# Refining a nanobody against an actinomycete histidine phosphatase family protein

The target is a histidine phosphatase family protein from Actinomycetes, or possibly one domain of it.

Target sequence: MTVIHFVQHAEKQSTAGDPGLTEHGHRQAANAAAQFRSLGITNLYSSPLRRALETARPFASATGRTICQDESLRERMNWDGLLARSDFLSDWNRSTRDRDYWPRVGESSRAAGERLRSFVLSVQDIPGLVVVVTHGGVTVDLLRTLLGDDNLPPSLIADGVPPCAITTLDGLQVTSLPFKAPTGRELVARNPNCGPDETTF

Starting nanobody, numbered sequentially along the chain: EVQLVESGGGLVQPGGSLRLSCVGSGRTLSSYVMGWYRQAPGQEPEFLARIWPVGIIEYADSVKGRFTISRDLAKSTVYLQMDYLKPEDTAVYYCNAYDMKTEEYAWGQGTQVTVSS

In silico complex, binder last:
């Protein structure tokens, strides 16, 4: 039984082409990788795009695994600068709203989701824990394929997976979503015993 | 809008068990991500467990294997079964309902759990 952790690449630079991580992105990636140091992962995969490879390097260091690049882990659309930025963003938004829309650069949401689903099936014979560094768009496309839009928060579909957020699968079963749940910080006001042992109630 | 009422807290010996209930009113719970949190005095709130509309269940590492979240949609109720309780489990336990579609949420008022010999 293969457990897969999909890790969204860390914060990237905003340039066209194949940008790497920001300085903050490198810190994000290092912090995320530390969580995996003792988990005994068996394989580490990455999209070949620079932002994913740079995110994967701390994981390779923390776990002792070699990065295996896989073309099927690429993002749905990558801006190469030849299409005007406004046209690229228009196509991105349209392909998000309409899963069957094929953008001028890249592929449809449905095709990207099926591509990542095929990757999941291709690694099912690997025993243990697999880590995959990939992209927010294609990860959402996979989740839409597996769960349907009605079972996903609208903001996850619209905004994608946050940097270094983790989506977990066991086989094709989603077992953890990259969800920004309420933290409960407002409960501090309801339970204000921050001082001495005296009861305030 | 959903309103939540927790119950089932109380005093229990170390090693004992409790089952907390969270009853929702106003709406059915089928479209909500339901969760349990706790807060001990002087501590930050801690996520414990959540159950998604599709049945995906997540646990905090601190309670995995001891706590079990479940729901009975017909009764509009979410449960937290707590086994092998320890003194460090002493806290106020809160139920949360997160409307996945509107991304708004509600909290219950909490129920006290005290684990002491």
């Amino acid at each position: 039984m293969t457990v897969i952790h999909f890790v969204q690449h860390a914060e990237k630079q905003s340039t066209a082409g194949d940008p790497g991580l920001t300085e903050h992105g490198h810190r994000q990636a290092a912090n995320a990788a530390a969580q995996f140091r003792s988990l005994g992962i068996t394989n580490l995969y990455s999209s070949p795009l620079r932002r994913a490879l740079e995110t994967a390097r701390p994981f390779a260091s923390a776990t002792g695994r070699t990065i295996c690049q896989d073309e099927s882990l690429r993002e749905r659309m990558n801006w190469d600068g030849l299409l005007a930025r406004s046209d690229f963003l228009s196509d991105w938004n349209r392909s998000t709203r309409d899963r069957d829309y094929w953008p001028r650069v890249g592929e449809s949401s449905r095709a990207a989701g099926e591509r990542l689903r095929s990757f999941v099936l291709s690694v099912q014979d690997i025993p243990g824990l697999v880590v995959v560094v990939t992209h927010g768009g294609v990860t959402v496309d996979l989740l839409r394929t597996l769960l349907g839009d009605d079972n996903l928060p609208p903001s996850l579909i619209a905004d994608g997976v946050p940097p270094c957020a983790i989506t977990t699968l066991d086989g094709l079963q989603v077992t953890s979503l990259p969800f920004k749940a309420p933290t409960g910080r407002e409960l501090v006001a309801r339970n204000p015993n921050c001082g001495p042992d005296e009861t305030t109630f | 809008e959903v309103q939540l009422v927790e119950s089932g807290g109380g005093l229990v010996q170390p090693g004992g068990s409790l089952r907390l209930s969270c009853v929702g009113s106003g709406r059915t719970l089928s479209s909500y991500v339901m969760g349990w949190y706790r807060q001990a005095p002087g501590q930050e709130p801690e996520f414990l467990a959540r159950i998604w509309p599709v049945g995906i269940i997540e646990y905090a590492d601190s309670v995995k294997g001891r706590f079990t979240i479940s729901r009975d949609l017909a009764k509009s109720t979410v449960y937290l079964q707590m086994d092998y309780l320890k003194p460090e489990d002493t806290a106020v336990y809160y139920c949360n309902a997160y409307d996945m579609k509107t991304e708004e949420y509600a909290w219950g008022q909490g129920t006290q759990v005290t684990v002491s010999s």

All structures and outcomes here come from a computational model, and real binding may differ.

## Candidate 1: E103F

The binder's E103, in CDR3, lies against target P153 and P154 and hydrogen bonds to S155, including its backbone. Changing it to phenylalanine is predicted to be harmful, so the starting design remains the running best.

The model cannot place the mutant with confidence. An aromatic ring might suit the neighboring prolines, but it cannot accept hydrogen bonds as a carboxylate does, and losing those to target S155 is the likely cost.

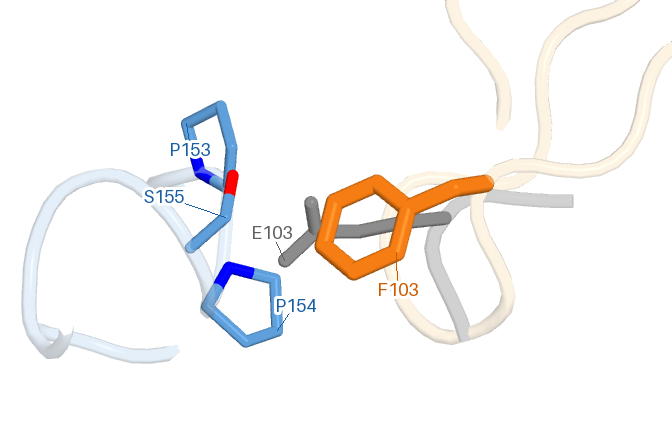
E103F beside target P153, P154 and S155, with the old side chain in gray, the new one in orange and target residues in blue. Here and below, any dashes link polar atoms that lie close in one sampled model; the text counts only contacts that most of the models share.

## Candidate 2: I56Y

I56, in the binder's CDR2, rests on the target strand at V174 and T175. With tyrosine here, predicted affinity decreases, and the mutation is dropped.

No reliable binding mode emerges. Tyrosine is longer, flatter and more polar than isoleucine, and it may fit poorly where a compact branched side chain meets the strand.

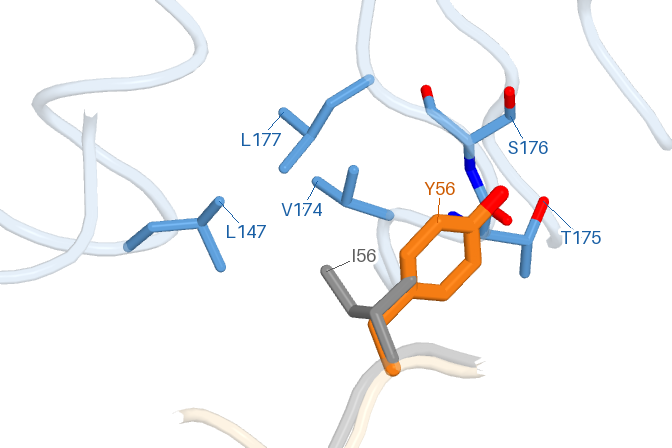
I56Y, overlaid on the earlier design's pose, with target L147, V174, T175, S176 and L177.

## Candidate 3: R50E

The CDR2 residue R50 lies against the ring of target F179. Reversing its charge is predicted to be harmless but brings no clear gain, so arginine stays.

The binder shifts, and E50 only grazes target F179, K180 and A181. Binder E58 gains a salt bridge to target K180. Meanwhile, binder Y37 loses its hydrogen bond to the target P182 backbone, and binder Q39 and P45 leave target L187. The gain and the losses may roughly cancel.

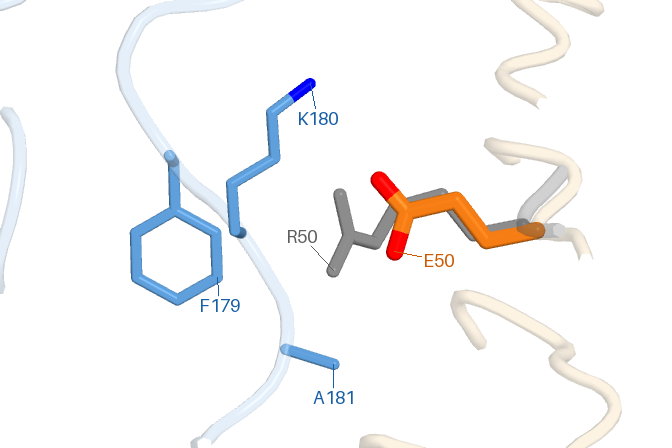
R50E with target F179, K180 and A181.

## Candidate 4: W52Y

W52, also in CDR2, covers a nonpolar patch formed by target P153, L177 and F179. The tyrosine mutant is expected to bind about as well as the running best and is not adopted.

Its placement is uncertain, so its contacts cannot explain the tie. A smaller aromatic ring could plausibly cover part of the same patch, but this is weak evidence that the two residues are interchangeable.

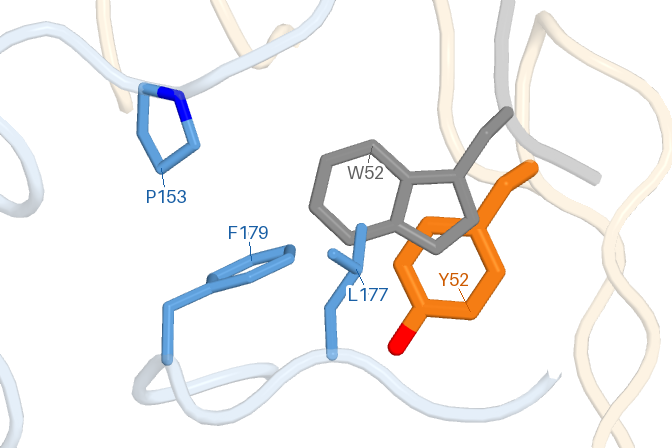
W52Y with target P153, L177 and F179.

## Candidate 5: Y98Q

The binder's Y98, in CDR3, contacts target F179 and P182. Replacing it with glutamine gives a much better predicted binder, which becomes the running best.

Q98 touches the same target residues, and the differences appear around it. Binder E103 now reaches target F179, and binder W107 reaches target P182. Packing is lost between binder Q39 and target L187, binder R50 and target F179, and binder E103 and target P154. A slimmer, more flexible side chain may let its neighbors settle against the target, although the contacts alone do not account for so large a gain.

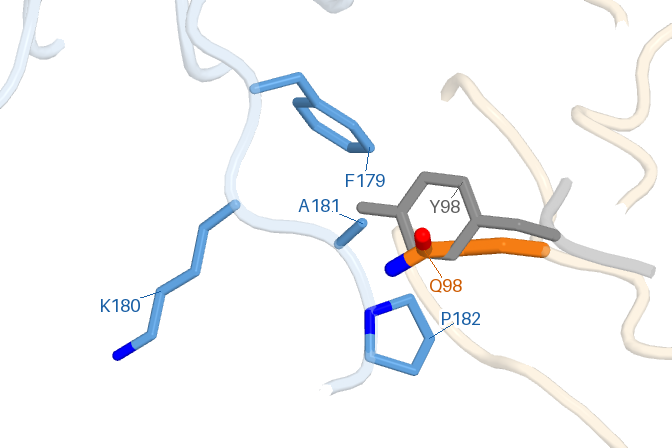
Y98Q with target F179, K180, A181 and P182.

## Candidate 6: E103I

In the new running best, binder E103 hydrogen bonds to target S155 and leans on F179. With isoleucine in its place, predicted affinity decreases sharply, and the glutamate is kept.

The model finds no dependable pose. Isoleucine is smaller than the phenylalanine tried earlier but equally unable to bond to target S155, which suggests that the missing polar group matters more than bulk.

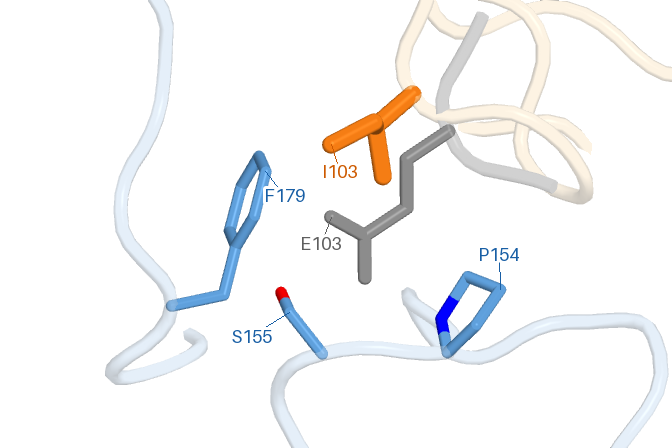
E103I with target P154, S155 and F179.

## Candidate 7: R50G

Binder R50 now makes only a glancing contact with target A181. Removing its side chain is predicted to be very harmful, and the running best is unchanged.

The mutant has no well-defined position on the target, and so slight a contact does not explain the loss. Since glutamate was tolerated in the starting design, positive charge may not be the issue. Glycine could instead loosen the binder's strand or remove support for neighbors such as W52.

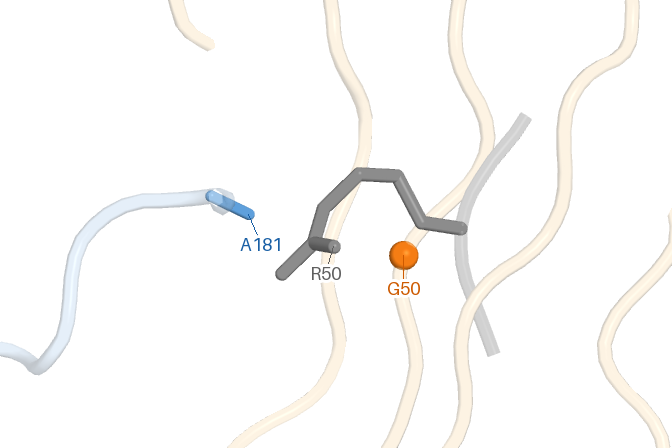
R50G with target A181.

## Candidate 8: E103N

This mutation puts a neutral amide in place of the binder glutamate that bonds to target S155 and touches F179. The result is expected to be a far weaker binder and is set aside.

Again the pose is unresolved. Asparagine can form hydrogen bonds, but it is shorter than glutamate and uncharged. Taken with the phenylalanine and isoleucine mutants, it suggests that the site needs glutamate's reach, its charge or both.

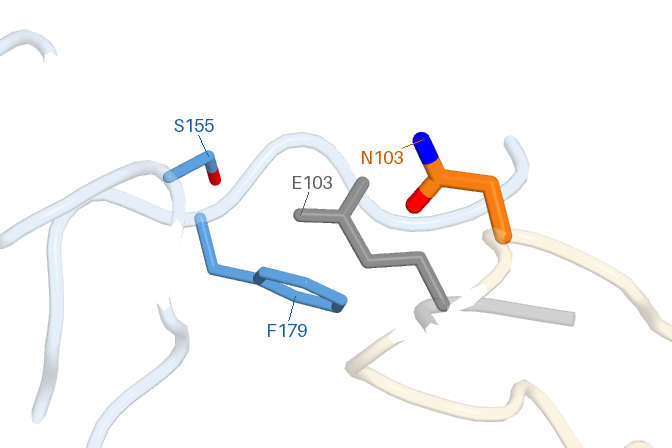
E103N with target S155 and F179.

## Candidate 9: I56L + K101V

Binder I56 now nestles among target L147, V174, T175 and L177, while K101, in CDR3, just brushes target P154. The double mutant is a much poorer predicted binder, and neither mutation is kept.

No trustworthy pose is available, and the effects cannot be separated. Leucine branches differently from isoleucine and might fit the patch less well, in keeping with the tyrosine result. Equally, valine at 101 might disturb the shape of CDR3.

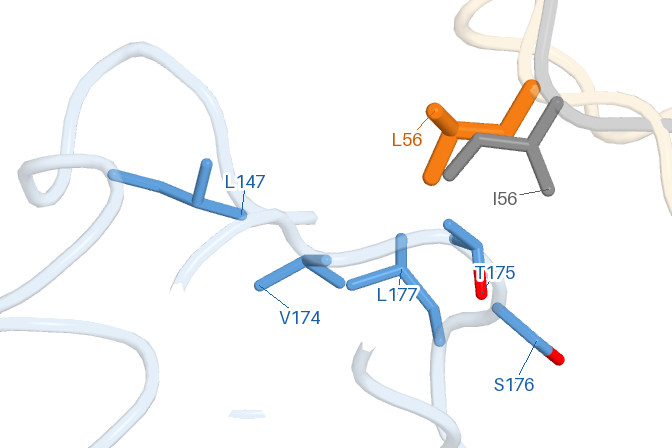
I56L with target L147, V174, T175, S176 and L177.

## Candidate 10: N96F

The binder's N96, at the base of CDR3, is only just within reach of target P182. Predicted affinity increases with phenylalanine, and this candidate becomes the running best.

F96 sits against target P182, while binder Q98 and W107 give up their contacts with it. Elsewhere, binder F47 meets target A181, binder R50 hydrogen bonds to the target F179 backbone, and binder E103 regains target P153. Aromatic faces pair well with proline rings, so F96 probably fills space that asparagine left open.

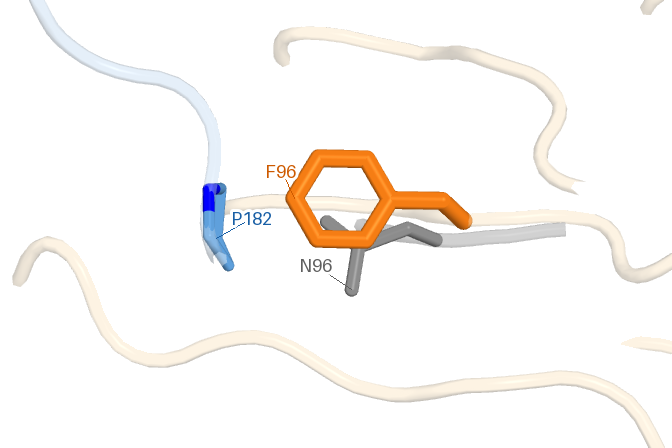
N96F with target P182.

## Candidate 11: S31K

S31, in the binder's CDR1, has no persistent contact with the target. Lysine leaves predicted affinity essentially unchanged, and serine is retained.

K31 makes no lasting contact either. The position appears to lie outside the interface, where added length and charge have little to act on.

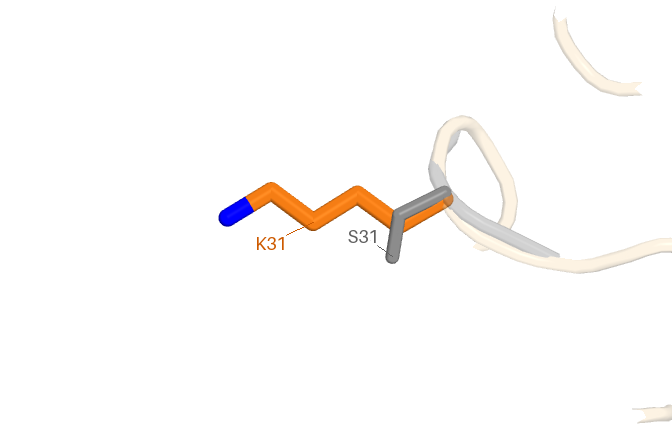
S31K, with no target residue near enough to be drawn.

## Candidate 12: F96Y + M100L

Binder F96 rests on target P182, and M100, in CDR3, lies along target N151 and L152. Together the mutations are predicted to be helpful, and both enter the running best.

Y96 preserves the contact with target P182. L100 keeps target N151 and L152 and adds P153. Leucine is less flexible than methionine and may fit this loop more snugly, while tyrosine keeps the aromatic face and adds a hydroxyl. Neither mutation is tested alone, so the credit belongs to the pair.

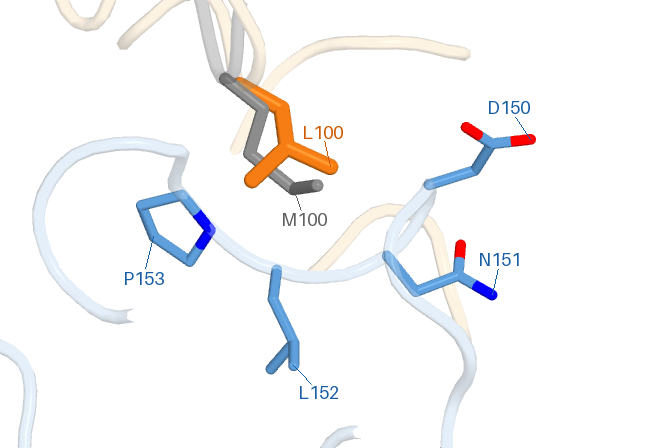
M100L with target D150, N151, L152 and P153.

## Candidate 13: Q98Y

Binder Q98 now touches target F179, and this mutation restores the original tyrosine. Predicted affinity decreases steeply, so glutamine stays.

Y98 contacts target P153 as well as F179, but the binder moves. Binder P45 loses target L187, binder L100 loses target L152, and binder E103 loses target F179. As in candidate 5, glutamine is favored, probably because the ring crowds out its neighbors. A side chain can gain a contact while the interface as a whole suffers.

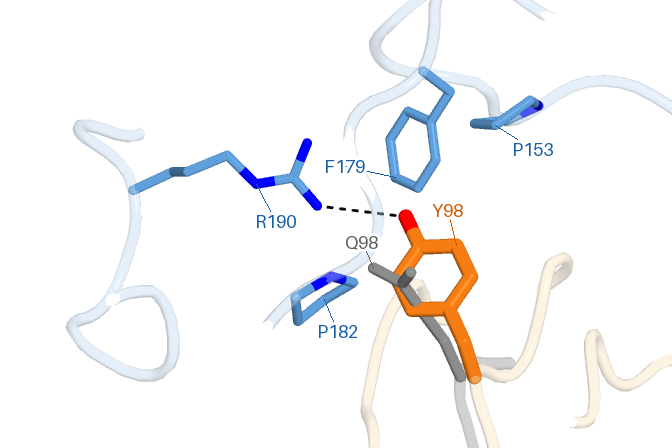
Q98Y with target P153, F179, P182 and R190.

## Candidate 14: R50I

In the running best, binder R50 hydrogen bonds to the backbone of target F179. The isoleucine mutant is expected to be a much weaker binder and is not carried forward.

I50 lies against target F179, but its side chain cannot make that bond, and the pose changes. Binder W107 gains target R190. Binder Y37 loses its hydrogen bond to target P182, while binder P45 and F47 lose target V188 and A181, respectively. A long polar side chain seems to suit this position, which would fit the glutamate and glycine results too, although they come from different backgrounds.

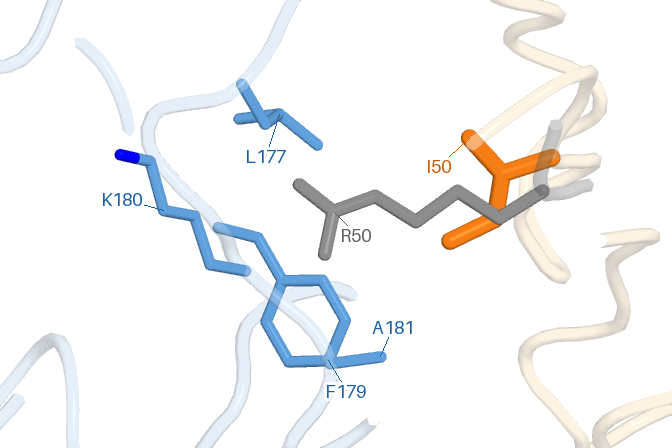
R50I with target L177, F179, K180 and A181.

## Candidate 15: E58Y

The binder's E58, in CDR2, lies against target S176 and hydrogen bonds to it and to the L177 backbone. Tyrosine here is predicted to be strongly harmful, and the running best stands.

The model cannot settle on a pose. A carboxylate can accept hydrogen bonds from a serine hydroxyl and a backbone amide at once, an arrangement that a bulky phenol is unlikely to reproduce.

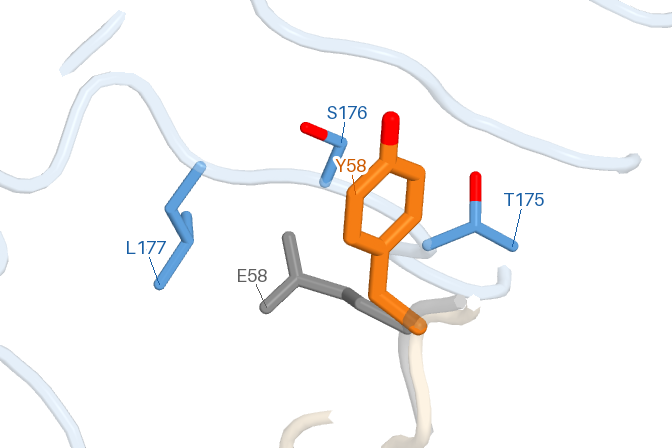
E58Y with target T175, S176 and L177.

## The final design

The best design overall is candidate 12, which differs from the start by N96Y + Y98Q + M100L, all in CDR3. It is a far better predicted binder than the starting nanobody, and its interface is modelled with confidence.

Final sequence: EVQLVESGGGLVQPGGSLRLSCVGSGRTLSSYVMGWYRQAPGQEPEFLARIWPVGIIEYADSVKGRFTISRDLAKSTVYLQMDYLKPEDTAVYYCYAQDLKTEEYAWGQGTQVTVSS

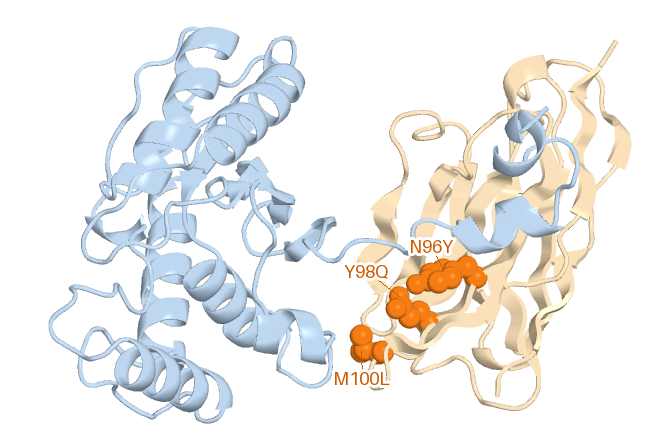
The final complex, with the target in pale blue, the binder in pale orange and the side chains that differ from the start as orange spheres.

## What this target wants from a binder

The predictions favor a largely nonpolar interface secured by well-placed hydrogen bonds. In CDR3, they favor an aromatic residue at 96 against target P182 and a slim glutamine at 98 beside target F179. Leucine at 100 suits target N151 to P153, though it is tested only together with Y96. In CDR2, I56 fits the patch at target L147, V174, T175 and L177, and W52 covers target P153, L177 and F179, with tyrosine an uncertain alternative.

The favored polar anchors are binder E103 at target S155, binder E58 at target S176 and L177, and binder R50 at the target F179 backbone. Further support, untested by mutation, comes from binder Y37 and Y105 around target P182, and from the framework residues P45, Y94 and W107 around target L187.

The predictions argue against replacing either anchoring glutamate with an aromatic residue, and against isoleucine or asparagine at 103. They also disfavor glycine or isoleucine at 50, tyrosine at 56 or 98, and the combination I56L + K101V. Position 31, away from the interface, appears to offer little.